# Side-chain changes in a minibinder against a toxin

The binder covers a patch of the toxin where hydrophobic side chains from strands and loops are bordered by lysines and arginines. It is an 88-residue minibinder that meets this surface mainly through its third and fourth helices.

The target, possibly a single domain of the toxin: MKKKIVWDEAKNQLLKEQRGICFEEILQVIEEGGILNIYKHPNTEKYPNQKMVEVLFNKYVWVIPFVENEDEIFFKTAFPSRKAMKKIKE

The starting design: MKTIQELIEILKRMLKNGEFSEDESTLSTIRSLQRKLKRKYPKYGKDFNALVDAWKQAVKFKDEGSRDFAQIMIFDFLKELDEFLKSQ

The two are predicted to dock like this:
Amino acid sequence: MKKKIVWDEAKNQLLKEQRGICFEEILQVIEEGGILNIYKHPNTEKYPNQKMVEVLFNKYVWVIPFVENEDEIFFKTAFPSRKAMKKIKE
Amino acid sequence: MKTIQELIEILKRMLKNGEFSEDESTLSTIRSLQRKLKRKYPKYGKDFNALVDAWKQAVKFKDEGSRDFAQIMIFDFLKELDEFLKSQ
């Protein structure tokens, strides 16, 4: 059973304008099986329900913070990861 | 006038001590490092700017989890930059 993926459209528009990526493109990469890594937020005490998904898009690795409940996955933002880029070039 | 290495240490200390915020002290230090990286190491400058922008957006939208994660990424970037400078 797949959970519904949702996001804040105002933030999606800012991502499009400022970083050249949007949540629709991220979702498409994920649906094509392009997940590089999934992990919990490093501060699990403060953010026990926040996770990160890494995807390769446009020759760069993007990290997408998300929260998840029983029914939904909520994408919060997307930012490029130099650390994850170095890891895939290893 | 502060060197790139001094700016790195100031920012790493702010991040470690929970003092990295949108106050003028933090923002001024960020801008100084941005200017110096743009001149001397522009590829690192672009990467730093992208992290700072992500952090600023997380703050603007009151997204504390993404803000704190961006700060972790900035700290990791500063460590990598420091290692690069030692290798020169």

All structures here are modelled, and all effects on binding are predicted from those models rather than measured. Each round changes a binder residue in the parent, meaning the best design so far.

Round 1. D47N alters a helix 3 aspartate that lies against target R82 and forms a salt bridge with it. The change is predicted to make the binder looser than the parent, so it is dropped. The variant cannot be placed reliably on the target. Asparagine is similar in size but neutral, which suggests that the charge matters.

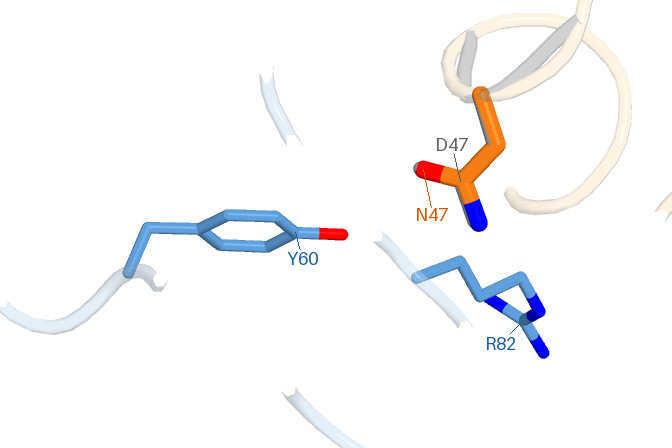
D47N laid onto the parent's pose near target Y60 and R82, with the old side chain gray, the new one orange and target residues blue. The close-ups each come from a single predicted structure, whose polar contacts are dashed; the discussion ignores those that don't recur across predictions.

Round 2. M73I replaces a helix 4 methionine resting on target F79 and S81. For this variant, the modelled interface binds about the same, and the parent stays. Isoleucine makes no consistent target contact, so the methionine's packing seems to contribute little in this parent.

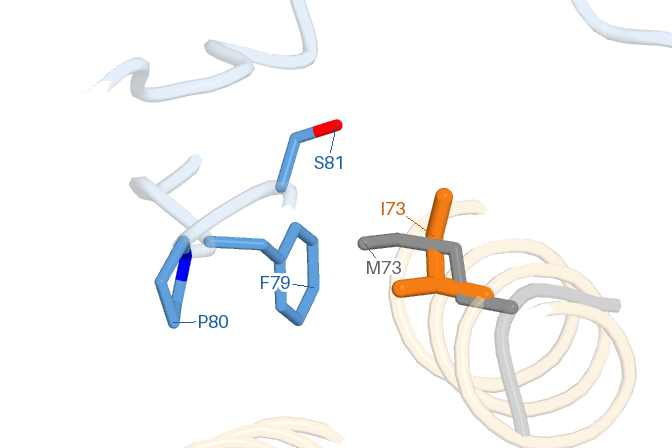
M73I with target F79, P80 and S81.

Round 3. E64P changes a helix 4 glutamate that touches target Y47 and makes a backbone hydrogen bond to it. Next to the parent, the variant is expected to bind about equally well, and it is not kept. Proline preserves both interactions, so neither appears to need the carboxylate.

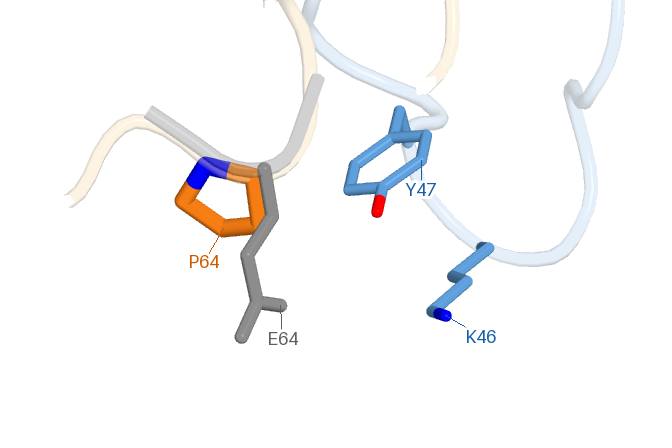
E64P with target K46 and Y47.

Round 4. I72V shortens a helix 4 isoleucine sitting against target P42. The prediction is a looser binder, so I72 stays. No dependable bound arrangement emerges, but valine, one carbon smaller, may fall short of the proline ring.

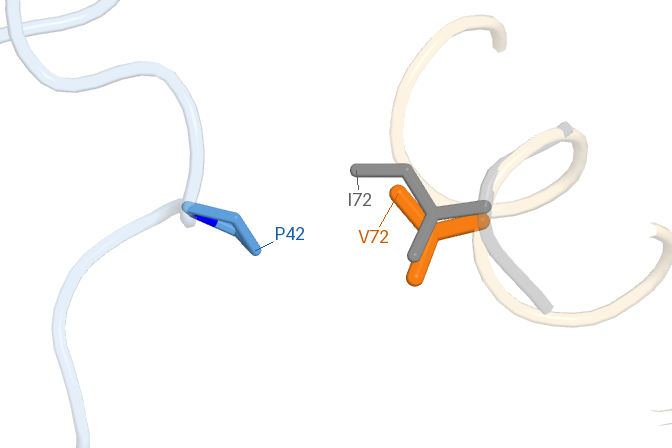
I72V laid onto the parent's pose, beside target P42.

Round 5. S66E replaces a helix 4 serine that only grazes target Q50, P65, K76, T77 and F79. The computed interface binds worse, and the change is discarded. Where this variant sits is uncertain. Glutamate may be too long for the site, or costly to bury even with K76 nearby.

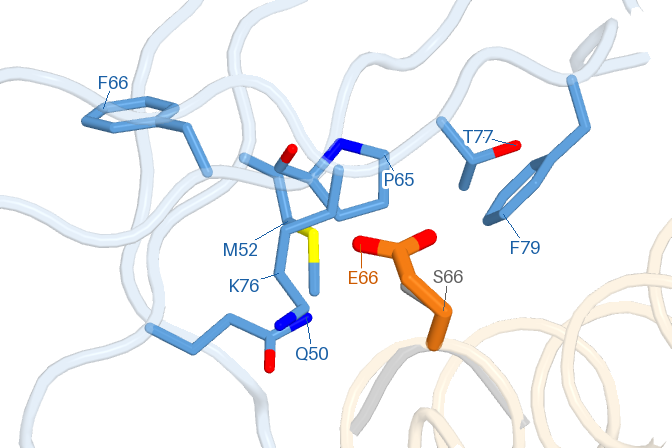
S66E laid onto the parent's pose, among target Q50, P65, K76, T77 and F79.

Round 6. D47V puts valine in place of the aspartate paired with target R82. The variant is predicted to bind worse than the parent, which is retained. Its placement is too uncertain to read contacts from, but valine, like asparagine, cannot form the salt bridge, a plausible shared cause.

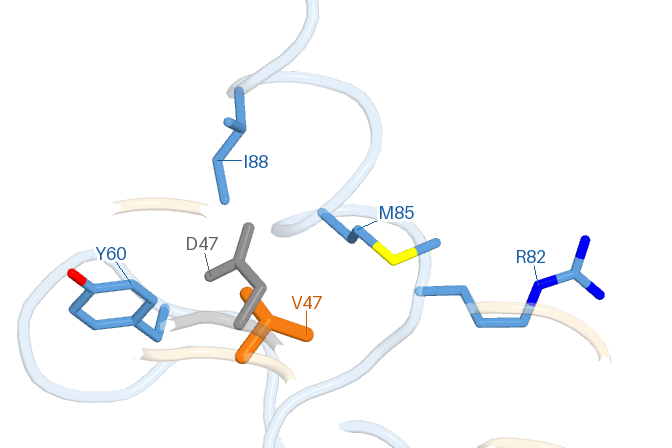
D47V with target Y60, R82, M85 and I88.

Round 7. E64K reverses the charge of the glutamate lying against target Y47. In the model this loosens binding, so the parent stands. No trustworthy complex results. Since proline is tolerated here, the likelier problem is the added positive charge near target K46, rather than the missing acid.

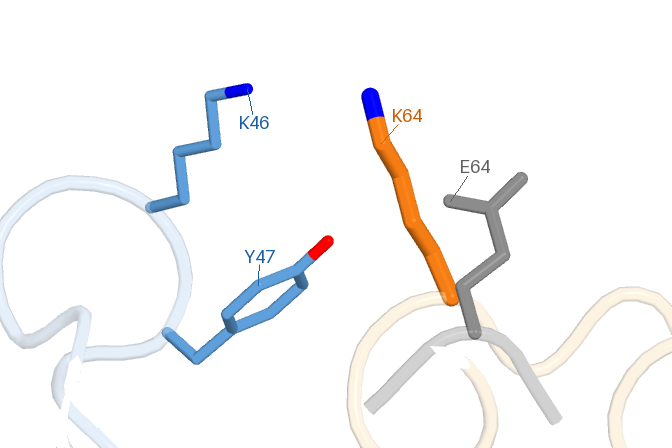
E64K with target K46 and Y47.

Round 8. A54E lengthens a helix 3 alanine that touches target F79. The predicted interface binds far better, and this variant becomes the parent. E54 forms salt bridges with target K11 and R19, hydrogen bonds to T77, and lies against R19, T77 and F79. Binder D47, A50 and L51 gain packing on target P80, R19 and F79, respectively. Meanwhile, binder Q57 loses its hydrogen bond to target R19, and binder F61 leaves target K11 and L14. Glutamate probably suits the site because its methylenes cover nonpolar surface while its carboxylate reaches the basic residues.

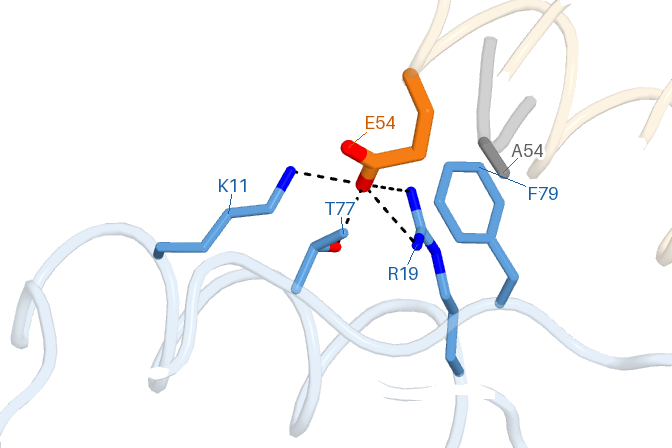
A54E with target K11, R19, T77 and F79.

Round 9. F69Y adds a hydroxyl to a helix 4 phenylalanine nestled among target Y39, P42, M52, V63, P65 and F79. Next to the parent, it is expected to bind far worse, and F69 stays. Tyrosine hydrogen bonds to target Y39 and touches H41, but loses V63 and P65, while contacts along binder helix 3 also shift. The hydrophobic pocket probably cannot take the hydroxyl without displacing the ring.

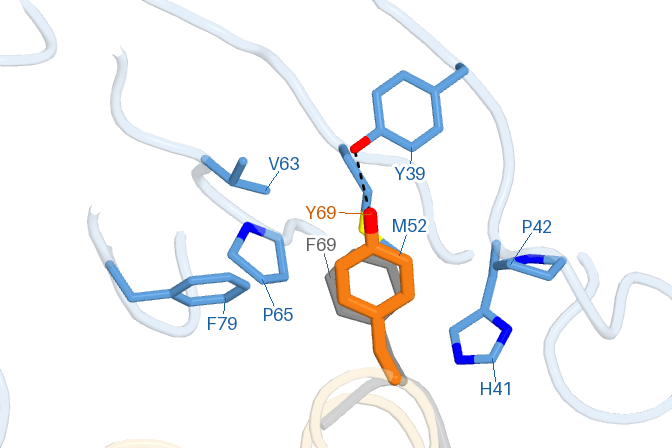
F69Y with target Y39, H41, P42, M52, V63, P65 and F79.

Round 10. D47V is tried on the E54 parent, where the aspartate hydrogen bonds to target Y60, touches P80 and pairs with R82. The change makes a far looser binder in the prediction and is dropped. Again there is no reliable placement. Valine can make neither polar interaction, and binder E54 apparently cannot compensate.

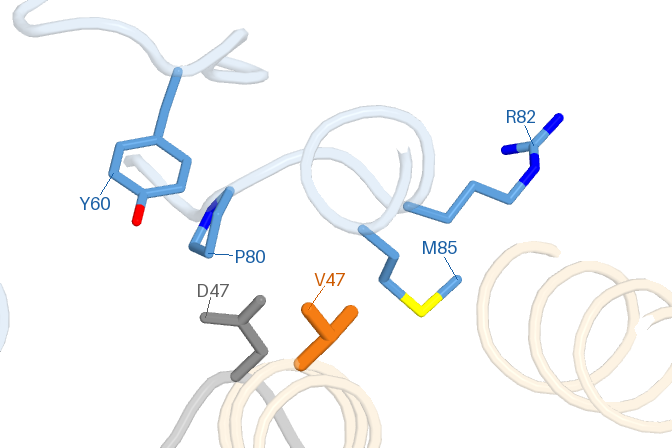
D47V with target Y60, P80, R82 and M85.

Round 11. E80Q neutralizes a helix 4 glutamate that lies along target R82 and K83 and forms a salt bridge with K86. The modelled interface binds far worse, so E80 remains. The model settles on no clear complex, but because glutamine is so close in shape, the lost charge is the likely cause.

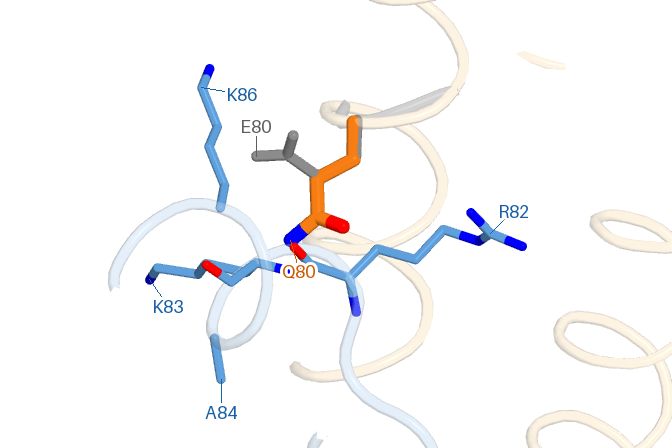
E80Q laid onto the parent's pose, near target R82, K83, A84 and K86.

Round 12. E54Y exchanges the glutamate that engages target K11, R19, T77 and F79 for an aromatic residue. The variant is computed to bind far worse than the parent and is set aside. Tyrosine rests on target P65, T77 and F79, but the salt bridges and the T77 hydrogen bond disappear. Extra packing seems a poor substitute, even though binder D53 now pairs with target R19.

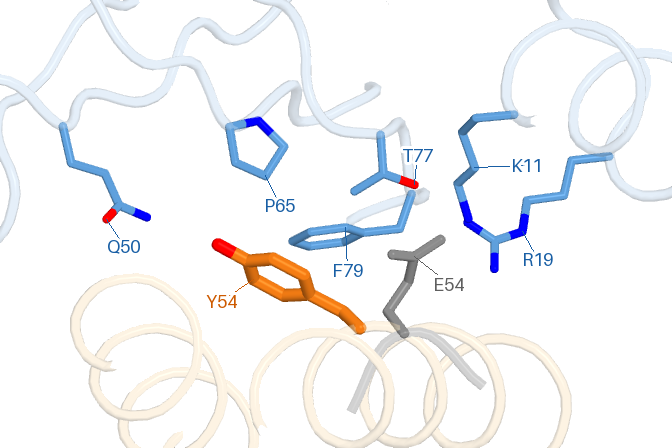
E54Y with target K11, R19, P65, T77 and F79.

Round 13. G65F adds a ring to a helix 4 glycine that makes a backbone hydrogen bond with target H41. The expected result is a far looser binder, so glycine stays. Phenylalanine reaches target Y47 and V67, but the H41 bond is lost, as is the packing of binder E64 on target Y47. Bulk here probably prevents the backbone's close approach.

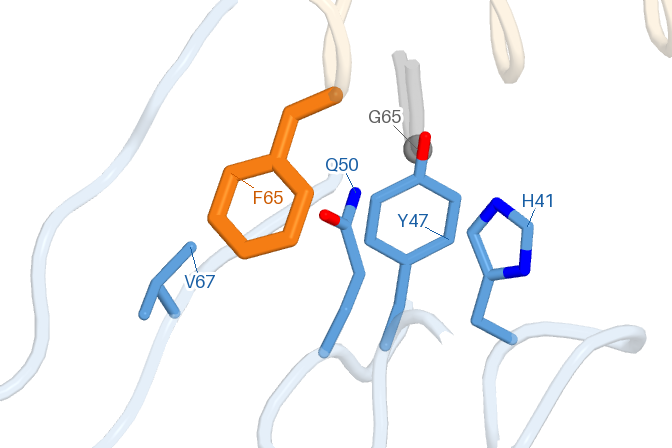
G65F with target H41, Y47, Q50 and V67.

Round 14. A50Y enlarges a helix 3 alanine set against target R19 and P80. For this variant, the predicted interface binds worse, and the parent is unchanged. Tyrosine keeps those contacts and hydrogen bonds to the backbone of target Q18. However, binder D47 and E80 lose their packing on target P80 and K83, respectively, suggesting that the ring disturbs how the helices sit.

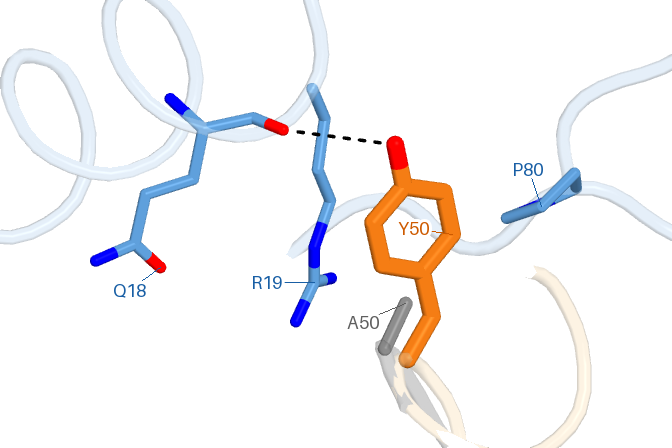
A50Y with target Q18, R19 and P80.

Round 15. S66T adds a methyl group to the serine, which in this parent hydrogen bonds to target K76. The variant is predicted to bind better and becomes the parent. Threonine keeps that bond, binder K43 gains a backbone hydrogen bond with target R82, and binder F69 loses touch with target P65. These contacts do not clearly explain the gain, though the methyl may steady the hydroxyl without glutamate's length or charge.

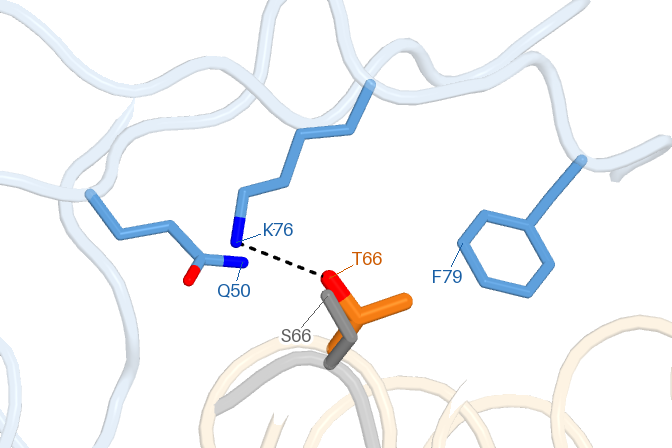
S66T with target Q50, K76 and F79.

Round 16. E64F replaces the glutamate that now pairs with target K46 as well as contacting Y47. The change leaves the modelled binder neither tighter nor looser and is not carried forward. Phenylalanine retains the packing and backbone hydrogen bond with Y47 while giving up the salt bridge. As with proline, a neutral residue seems sufficient.

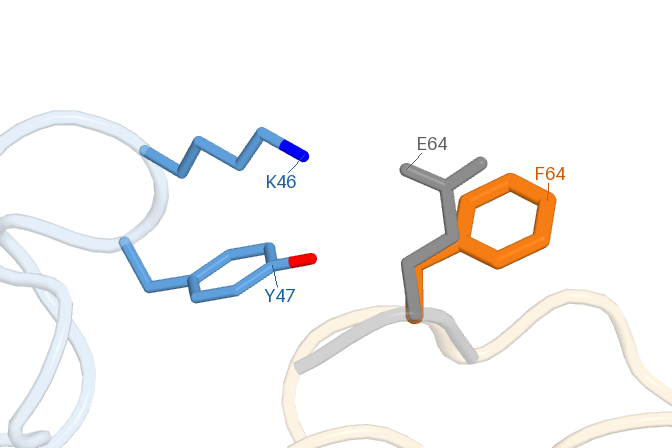
E64F with target K46 and Y47.

Round 17. Y44W changes a helix 3 tyrosine lying against target R82. The computed interface binds better, and W44 joins E54 and T66 in the parent. Tryptophan still rests on R82, and binder M73 gains contact with target V63. The broader indole may cover the arginine more fully, perhaps with a stronger cation–π interaction.

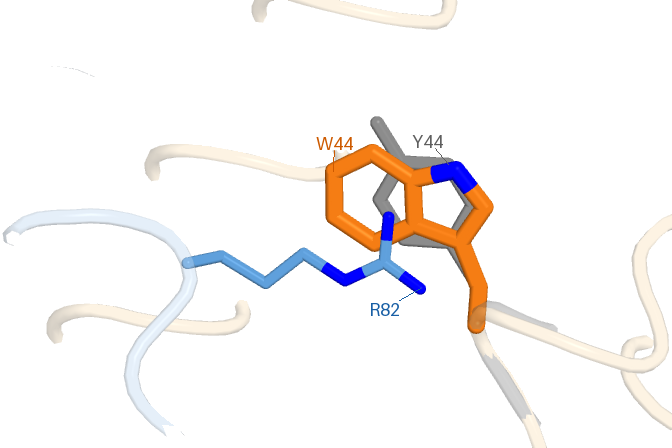
Y44W with target R82.

Round 18. A50W puts an indole on the alanine beside target R19 and P80. Next to the parent, it is expected to bind worse, so A50 stays. Tryptophan adds contact with target W62 and a hydrogen bond to the backbone of target A78. However, binder E54 loses its salt bridge to target R19, and binder T66 switches from target K76 to Q50. As with tyrosine, a large ring seems to gain contacts at the expense of other residues.

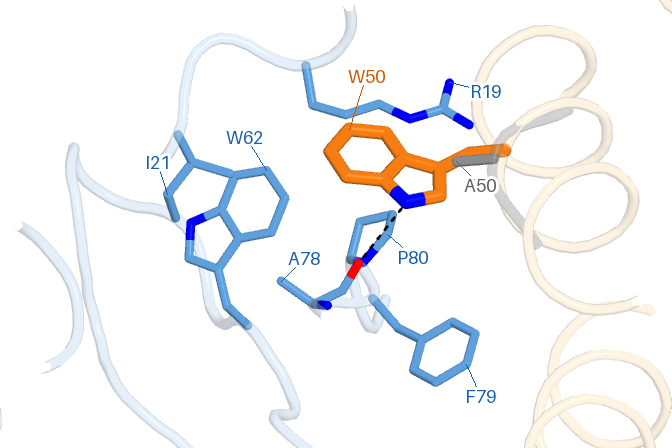
A50W with target R19, W62, A78 and P80.

Round 19. Q57E puts a charge on a helix 3 glutamine that hydrogen bonds to target K11. Predicted binding is neither tighter nor looser, and the parent is kept. The hydrogen bond becomes a salt bridge, which may add little because binder E54 already pairs with that lysine.

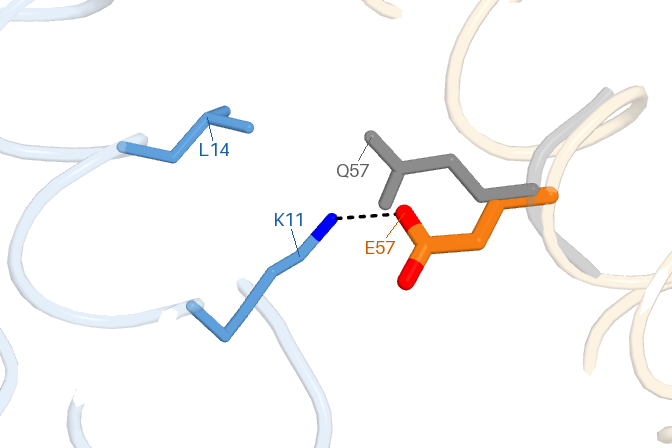
Q57E with target K11 and L14.

The best design carries A54E, S66T and Y44W, and it is predicted to bind far better than the start, with a confidently modelled interface.

Its sequence: MKTIQELIEILKRMLKNGEFSEDESTLSTIRSLQRKLKRKYPKWGKDFNALVDEWKQAVKFKDEGTRDFAQIMIFDFLKELDEFLKSQ

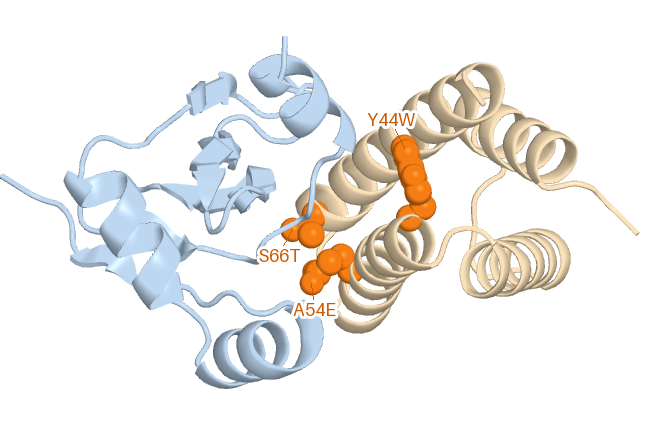
The whole final complex, with the target pale blue, the binder pale orange and the side chains changed by Y44W, A54E and S66T as orange spheres.

For this target, the predictions favor acids at particular binder positions: E54 toward target K11, R19 and T77, D47 toward target R82 and Y60, and E80 toward target K86. Negative charge is not favored everywhere, since glutamate adds nothing evident at binder position 57, is dispensable at 64 and is unfavorable at 66.

They also favor closely fitted packing, with binder F69 in the hydrophobic pocket, I72 against target P42 and tryptophan at 44 over target R82. Threonine is the preferred residue of those tried at 66, facing target K76. Binder position 64 accepts proline or phenylalanine, and 73 tolerates isoleucine in the starting design.

The changes to avoid in the binder, by these predictions, are removing the acids at 47, 54 or 80, adding a hydroxyl at 69, shortening 72 and placing lysine at 64. Positions 50 and 65 are best left small, because aromatic rings there make new contacts while disrupting existing ones.